# Design review: a minibinder against general stress protein 26

This site on a putative stress protein (general stress protein 26) from Alphaproteobacteria poses a mixed chemical problem. Nonpolar side chains lie among acidic and basic ones, so a binder has to cover greasy surface without burying charges that lack a partner.

Target sequence: MAAPTKETIAEAMRELDICMMTTTGDGGWMVSRPMSNNAQVDWDGDNWFFSRPDTRKMRDIQRDPRVTLDFEGDGTWITIRGEAKVHTDAELMREHWTPDIETWFGGDLDPDKVRLIQVEAVEAEIYGRDEGIVKMS

Starting binder, 69 residues: DEEDELTPEMREAFEIIANFADDDPEETLRALRELFRDDPDLKRALLRVSRRRSRSMLSMVRYVLRRVR

The two are predicted to dock like this:
Amino acid sequence: MAAPTKETIAEAMRELDICMMTTTGDGGWMVSRPMSNNAQVDWDGDNWFFSRPDTRKMRDIQRDPRVTLDFEGDGTWITIRGEAKVHTDAELMREHWTPDIETWFGGDLDPDKVRLIQVEAVEAEIYGRDEGIVKMS
Amino acid sequence: DEEDELTPEMREAFEIIANFADDDPEETLRALRELFRDDPDLKRALLRVSRRRSRSMLSMVRYVLRRVR
Repeated sequence: MAAPTKETIAEAMRELDICMMTTTGDGGWMVSRPMSNNAQVDWDGDNWFFSRPDTRKMRDIQRDPRVTLDFEGDGTWITIRGEAKVHTDAELMREHWTPDIETWFGGDLDPDKVRLIQVEAVEAEIYGRDEGIVKMS
Repeated sequence: DEEDELTPEMREAFEIIANFADDDPEETLRALRELFRDDPDLKRALLRVSRRRSRSMLSMVRYVLRRVR
């Protein structure tokens, strides 16, 4: 049974739509919320999310950038241990702005009304048909 | 009169769903319940648009709507 690779994680993640993102909340307690992870993209170690700037997750990430992303579906579990980076660059936002995101945020991209979150994986672990840890280089 | 056209109520609902569970899950659900009370067809409209847009959007909308009674 071969050890998982980055490709193993990417293929499994393509089948998964929603993850739970966990951040460190006020007082050090972990808090989680569902996040959509455009399951049609080829995962390369980064997960990209849009959020309004005035949210708990944004405040948590600014305080402590460490997050986990947890995916589950069809007997497969993936956990991503990563660091969040928040981007305000409009050109980078446009690279990730899709018709679905436009619907969520009520119109054309307005860089002042959204933030782009990049979660850079430090480590990914998969359970189920594939098992093991992939460290990102 | 296009089926993909978003009404102001639909835009508001999508924006609330986009921030689901982030500040206060009960506050989010309460806001959605008020919108749905004021527009009884809104749930159906959100599902229709989401189904036409993407699997990911439909999944998230379905998840949130199951939390709203």

All structures and changes in binding described here are computed predictions, unconfirmed by measurement. Each trial makes one substitution in the binder and compares the result with the baseline, the best design so far.

At the start, helices 1 and 4 of the binder meet over target Trp104, and helix 4 extends to target Asp17, Ile18 and Pro34. The loop after helix 1 faces target Arg33, Arg56, Lys57 and Arg59.

Trial 1. The predicted effect of Arg55 to Ile on binding is strongly unfavorable. In the baseline, this helix 4 arginine lies against target Asp17 and forms a salt bridge with it. Isoleucine has no charge to offer the carboxylate, a plausible cause of the loss, although the variant cannot be placed reliably on the target.

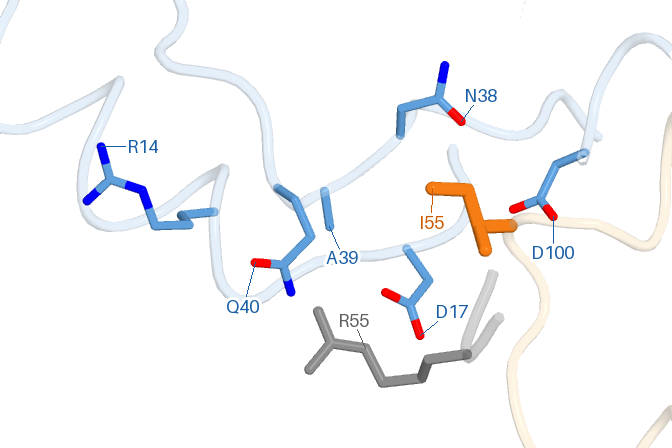
Arg55 to Ile is laid onto the earlier pose near target Arg14, Asp17 and Asn38, with the old side chain gray, the new one orange and target residues blue. Dashes in these pictures mark polar contacts in a single prediction; the text counts only contacts that most of the models share.

Trial 2. The Phe14 to Ala variant is predicted to bind more weakly than the baseline. The phenylalanine, on helix 1, rests on target Thr103 and Trp104. The variant's pose is uncertain, but a methyl group presumably leaves bare much of the surface that the ring covers.

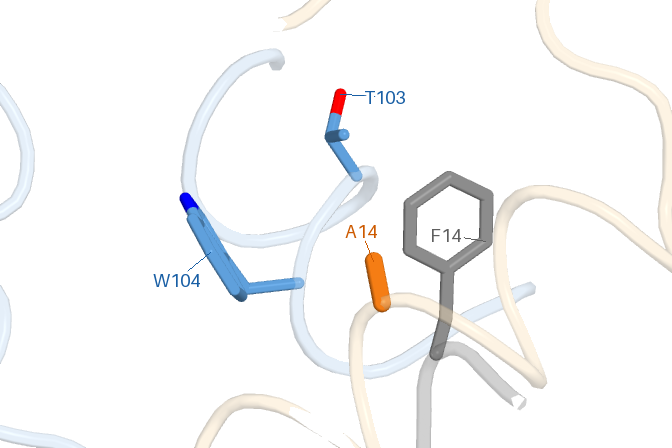
Phe14 to Ala is shown beside target Thr103 and Trp104.

Trial 3. Given Arg55 to His, the variant is expected to fall short of the baseline in binding. No dependable pose emerges. Histidine is shorter than arginine and mostly neutral, so, like isoleucine, it probably cannot replace the salt bridge to target Asp17.

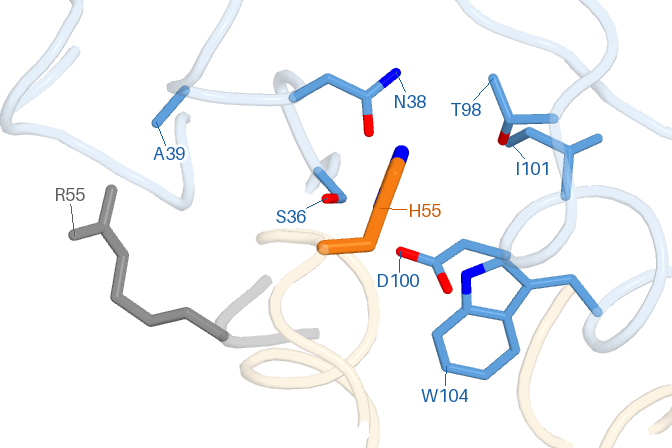
Arg55 to His is laid onto the earlier pose, with target Ser36, Asn38, Asp100 and Trp104 drawn.

Trial 4. With Ala18 to Arg, predicted binding weakens. The small helix 1 alanine sits against target Trp104, while the arginine variant has no trustworthy placement. A long cation may be hard to accommodate there, particularly with target Arg52 nearby.

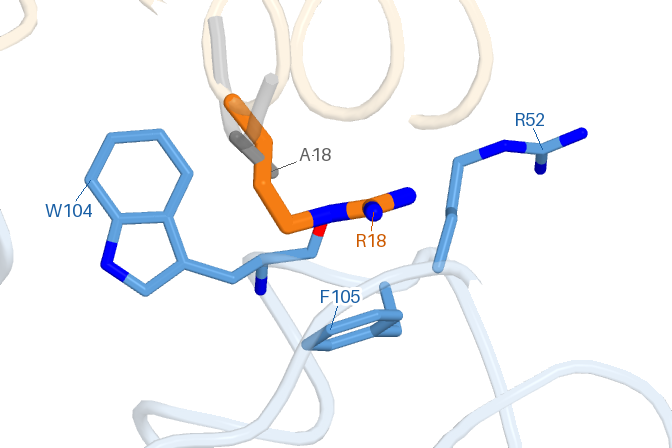
Ala18 to Arg is shown with target Arg52, Trp104 and Phe105.

Trial 5. The computed effect of Arg53 to Leu on binding is essentially null. This helix 3 position gives up a hydrogen bond to target Thr103 and instead lies against target Pro99 and Thr103. Nonpolar contact appears to offset the lost bond, and the baseline keeps its arginine.

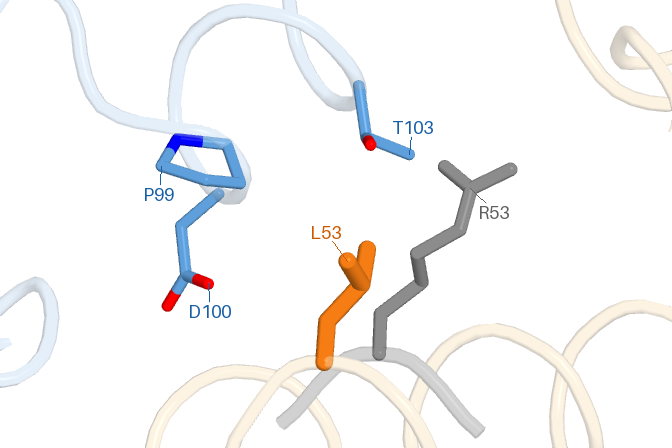
Arg53 to Leu is shown with target Pro99, Asp100 and Thr103.

Trial 6. For the Tyr63 to Phe variant, modelled binding is stronger than the baseline's. On helix 4, the tyrosine contacts target Pro34, whereas phenylalanine reaches target Ile18 as well. Without its hydroxyl, the ring seems to settle better on this nonpolar patch. The substitution is carried forward.

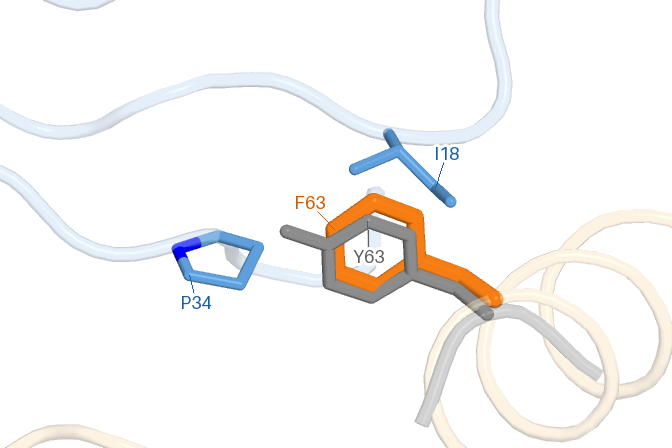
Tyr63 to Phe is shown beside target Ile18 and Pro34.

Trial 7. Given Ser59 to Arg, the variant is expected to bind less well than the baseline. The helix 4 serine hydrogen-bonds to target Asp17 and fits against both that residue and target Ile18. Arginine replaces these contacts with a salt bridge to the same aspartate. Nearby, binder Arg55 loses its bond to the backbone of target Arg14, and binder Ser56 rearranges its hydrogen bonds. The new charge pair apparently does not repay the disturbance.

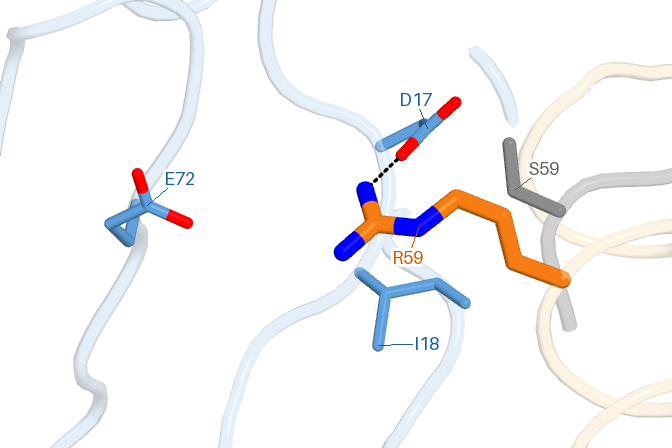
Ser59 to Arg is shown with target Asp17, Ile18 and Glu72.

Trial 8. With Ala21 to Gly, predicted binding improves. In the loop after helix 1, alanine only grazes target Arg33, and glycine brushes target Ser32 and Arg33, while binder Ser56 loses its hydrogen bond to target Asp17. These contacts do not explain the gain, though glycine may let the loop adopt a more comfortable shape. The variant becomes the baseline.

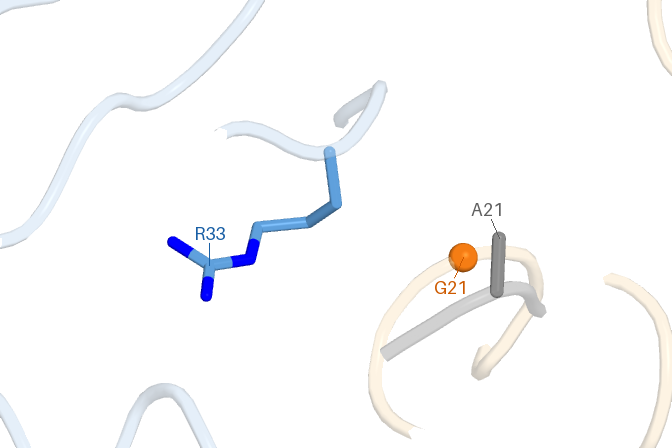
Ala21 to Gly is shown near target Arg33.

Trial 9. The modelled effect of Arg55 to Tyr on binding is unfavorable. In the current baseline, the arginine forms salt bridges with target Glu15 and Asp17 and bonds to the backbone of target Arg14. Tyrosine retains only a glancing contact with the aspartate. Together with the isoleucine and histidine results, this suggests a need for both reach and positive charge.

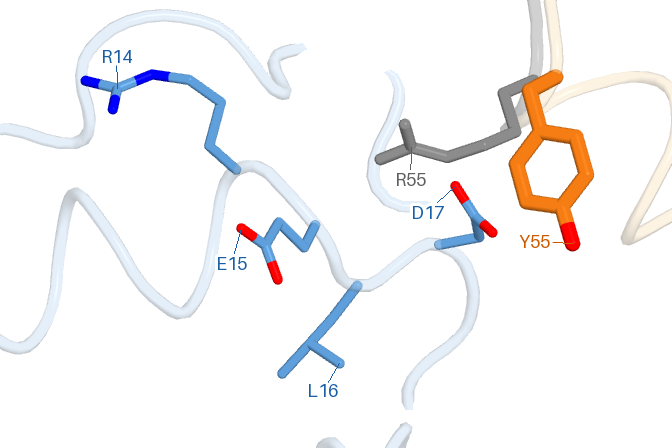
Arg55 to Tyr is shown with target Arg14, Glu15, Leu16 and Asp17.

Trial 10. The Phe63 to Tyr variant is predicted to bind far more weakly than the baseline. The ring keeps target Pro34 but loses target Ile18. Binder Arg53, Arg55 and Ser56 also shed contacts, although binder Arg11 now meets target Gly106. This reversal of trial 6 supports the inference that a hydroxyl suits the patch poorly, and phenylalanine stays.

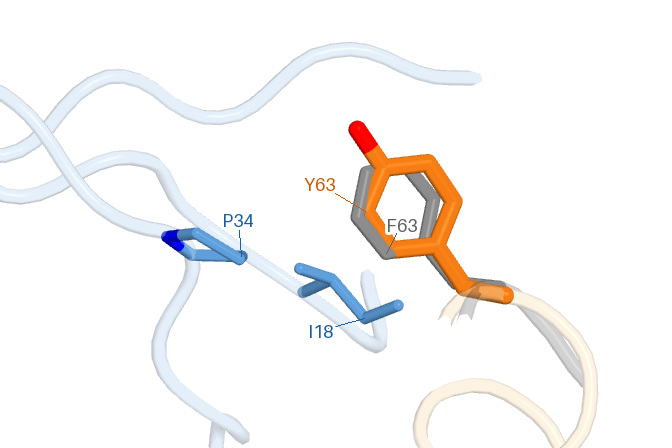
Phe63 to Tyr is shown beside target Ile18 and Pro34.

Trial 11. Given Ser56 to Leu, the variant is expected to fall far short of the baseline in binding. The helix 4 serine nestles against target Asp17 and Asn38 and hydrogen-bonds to the backbone of target Ala39. The variant's pose is unresolved, but leucine has no hydroxyl and is probably too bulky for this polar niche.

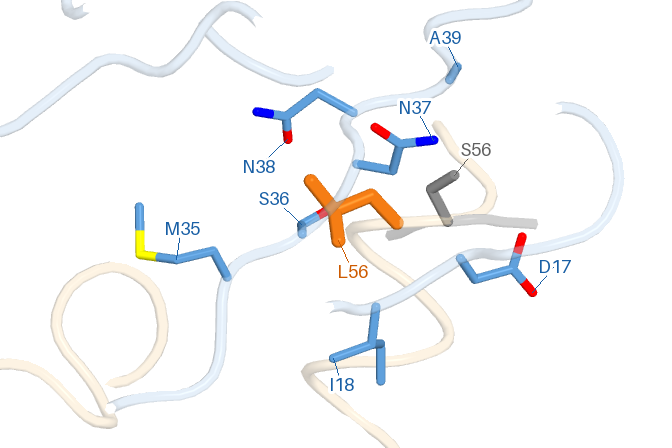
Ser56 to Leu is laid onto the earlier pose among target Asp17, Ser36, Asn38 and Ala39.

Trial 12. With Ala18 to Asn, computed binding improves. Both side chains lie against target Trp104. Elsewhere, binder Arg11 gains contact with target Gly106, and binder Asp22 loses a hydrogen bond to target Thr55. The contacts offer no clear cause, but a modest neutral amide may fill space that the long, charged arginine of trial 4 cannot use. Asparagine joins the baseline.

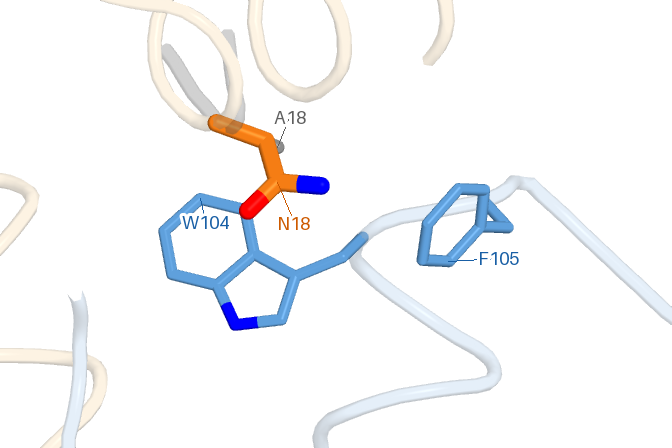
Ala18 to Asn is shown with target Trp104 and Phe105.

Trial 13. The predicted effect of Asp23 to Glu on binding is favorable. This loop aspartate pairs with target Arg59 in the starting design but has no persistent contact in the current baseline. Glutamate recovers the salt bridge, plausibly because its extra methylene extends the reach of the charge. Binder Ser56 also regains its bond to target Asp17, and the substitution is kept.

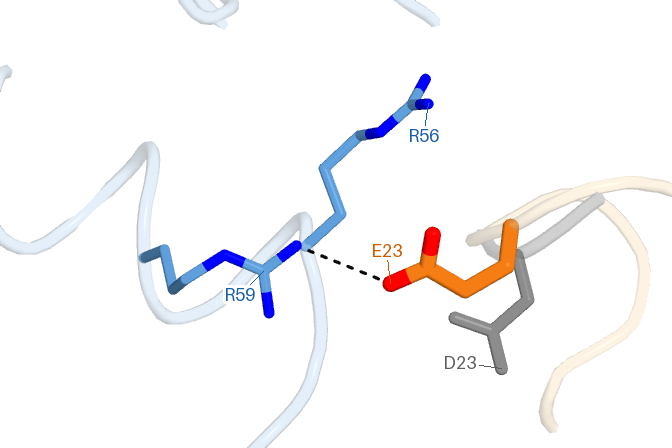
Asp23 to Glu is shown with target Arg56 and Arg59.

Trial 14. The Ser59 to Arg variant, now built on the newer baseline, has much weaker predicted binding. Arginine lies against target Asp17 and pairs with its charge, but the serine's hydrogen bond and its contact with target Ile18 disappear. Binder Arg55 also fits less closely against target Glu15. As in trial 7, a compact hydrogen-bonding residue seems the better match.

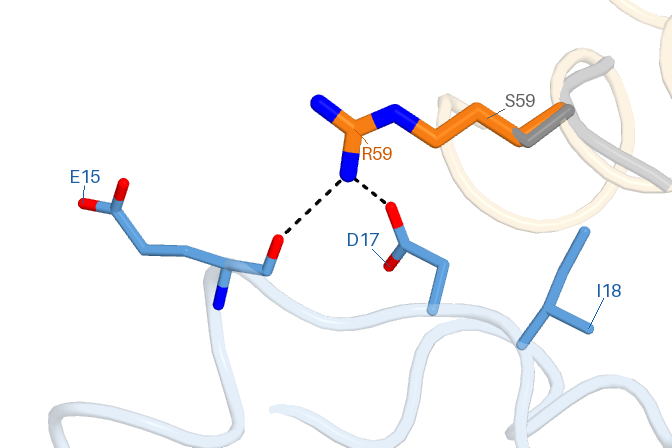
Ser59 to Arg is shown with target Glu15, Asp17 and Ile18.

Trial 15. Given Arg53 to Asn, the variant is expected to roughly equal the baseline in binding. Asparagine preserves the hydrogen bond to target Thr103 and bonds to the backbone of target Pro99, a residue the arginine leans against. Binder Ser56 loses its bond to target Asp17. As with leucine, the charge looks dispensable here, though the substitution is not adopted.

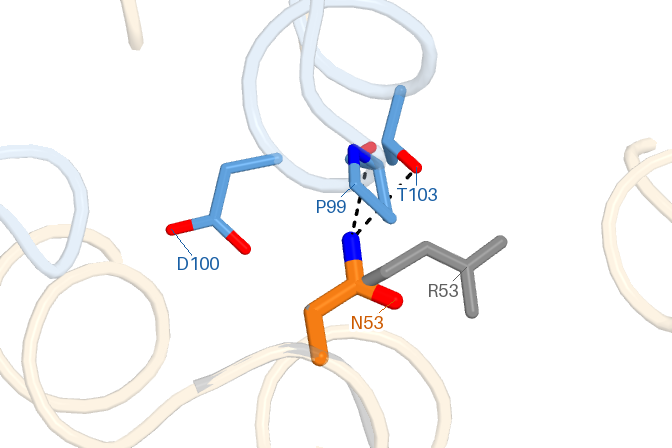
Arg53 to Asn is shown with target Pro99, Asp100 and Thr103.

Trial 16. With Glu2 to Pro, predicted binding holds steady. Neither residue engages the target consistently from the N-terminal loop. Binder Glu23 gains a salt bridge to target Arg56, and binder Arg11 loses a bond to the backbone of target Gly106, with no evident net effect. The baseline is unchanged.

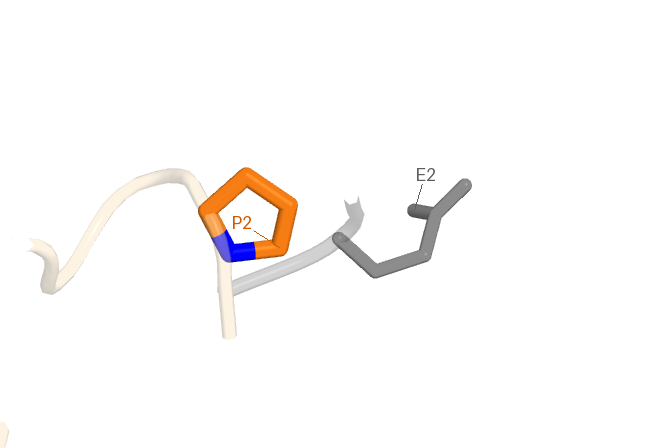
Glu2 to Pro is shown with the old binder laid onto the new pose and no target residue close enough to draw.

Trial 17. The computed effect of Glu12 to Arg on binding is strongly unfavorable. Neither side chain makes lasting contact with the target from this helix 1 position, so direct contacts do not explain the result. Elsewhere, binder Glu23 loses its salt bridge to target Arg59, and binder Ser56 its bond to target Asp17. The charge reversal may unsettle the helix or reduce attraction to the target's basic patch.

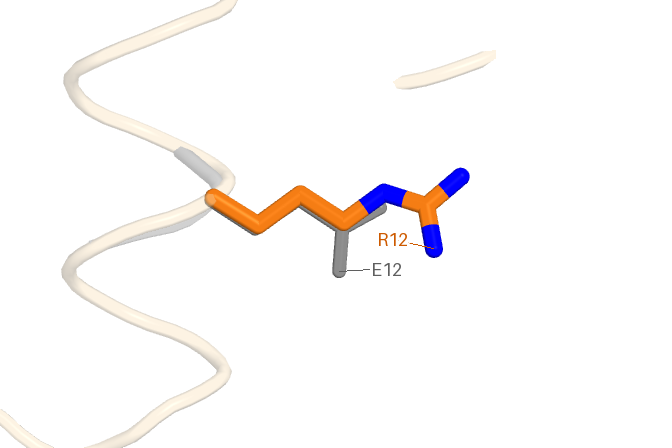
Glu12 to Arg is shown with no target residue close enough to draw.

Trial 18. For the Asp22 to Trp variant, modelled binding is far weaker than the baseline's. The loop aspartate forms salt bridges with target Arg33 and Lys57 and hydrogen bonds with the backbone of target Arg56 and Lys57. Tryptophan instead rests on target Arg33 and Pro34, and binder Phe20 loses contact with that proline. Binder Glu23 picks up contacts with target Arg56, apparently too little to replace the polar network.

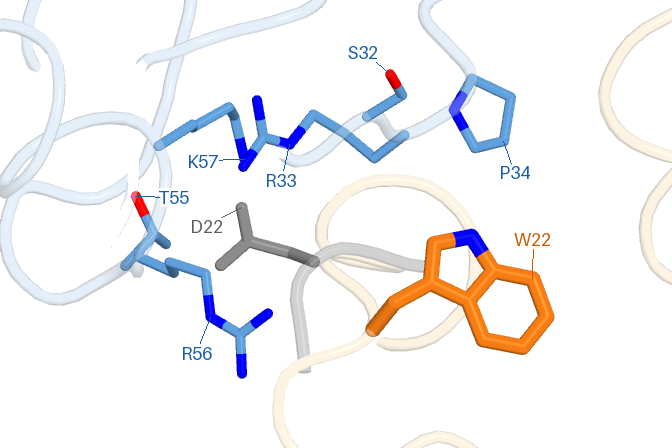
Asp22 to Trp is shown with target Arg33, Pro34, Arg56 and Lys57.

The best design is the baseline reached in trial 13. It combines Ala18 to Asn, Ala21 to Gly, Asp23 to Glu and Tyr63 to Phe, and is predicted, with a confident interface, to bind far better than the start.

Final sequence: DEEDELTPEMREAFEIINNFGDEDPEETLRALRELFRDDPDLKRALLRVSRRRSRSMLSMVRFVLRRVR

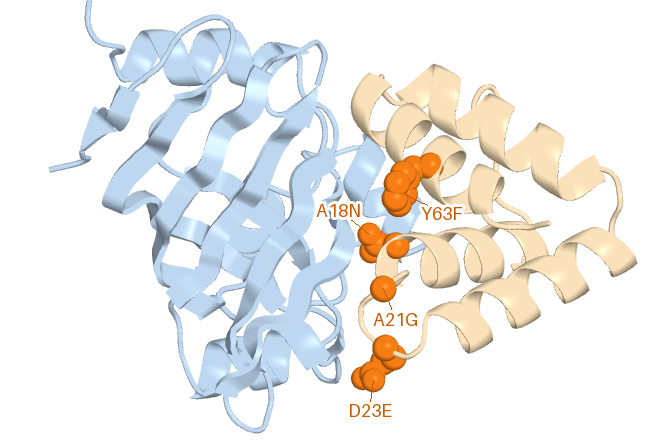
The whole final complex shows the target in pale blue and the binder in pale orange, with side chains that differ from the start as orange spheres.

The predictions favor a nonpolar center flanked by matched charges. In the center, they favor binder Phe14 on target Thr103 and Trp104, and binder Phe63 on target Ile18 and Pro34. Binder Ile17, Met57, Met60 and Val61 also cover the tryptophan, though no trial tests them, and asparagine is the best residue tried beside it at binder position 18.

On the acidic flank, the predictions favor the long cation of binder Arg55, with small polar serines at positions 56 and 59. On the basic flank, they favor binder Asp22 and Glu23, preceded by Gly21. Binder positions 2 and 53 tolerate the substitutions tried. The changes to avoid in the binder, on predicted binding, are removing the charge at 22 or 55, adding bulk at 56 or 59, dropping the ring at 14, restoring the hydroxyl at 63, and placing arginine at 12 or 18.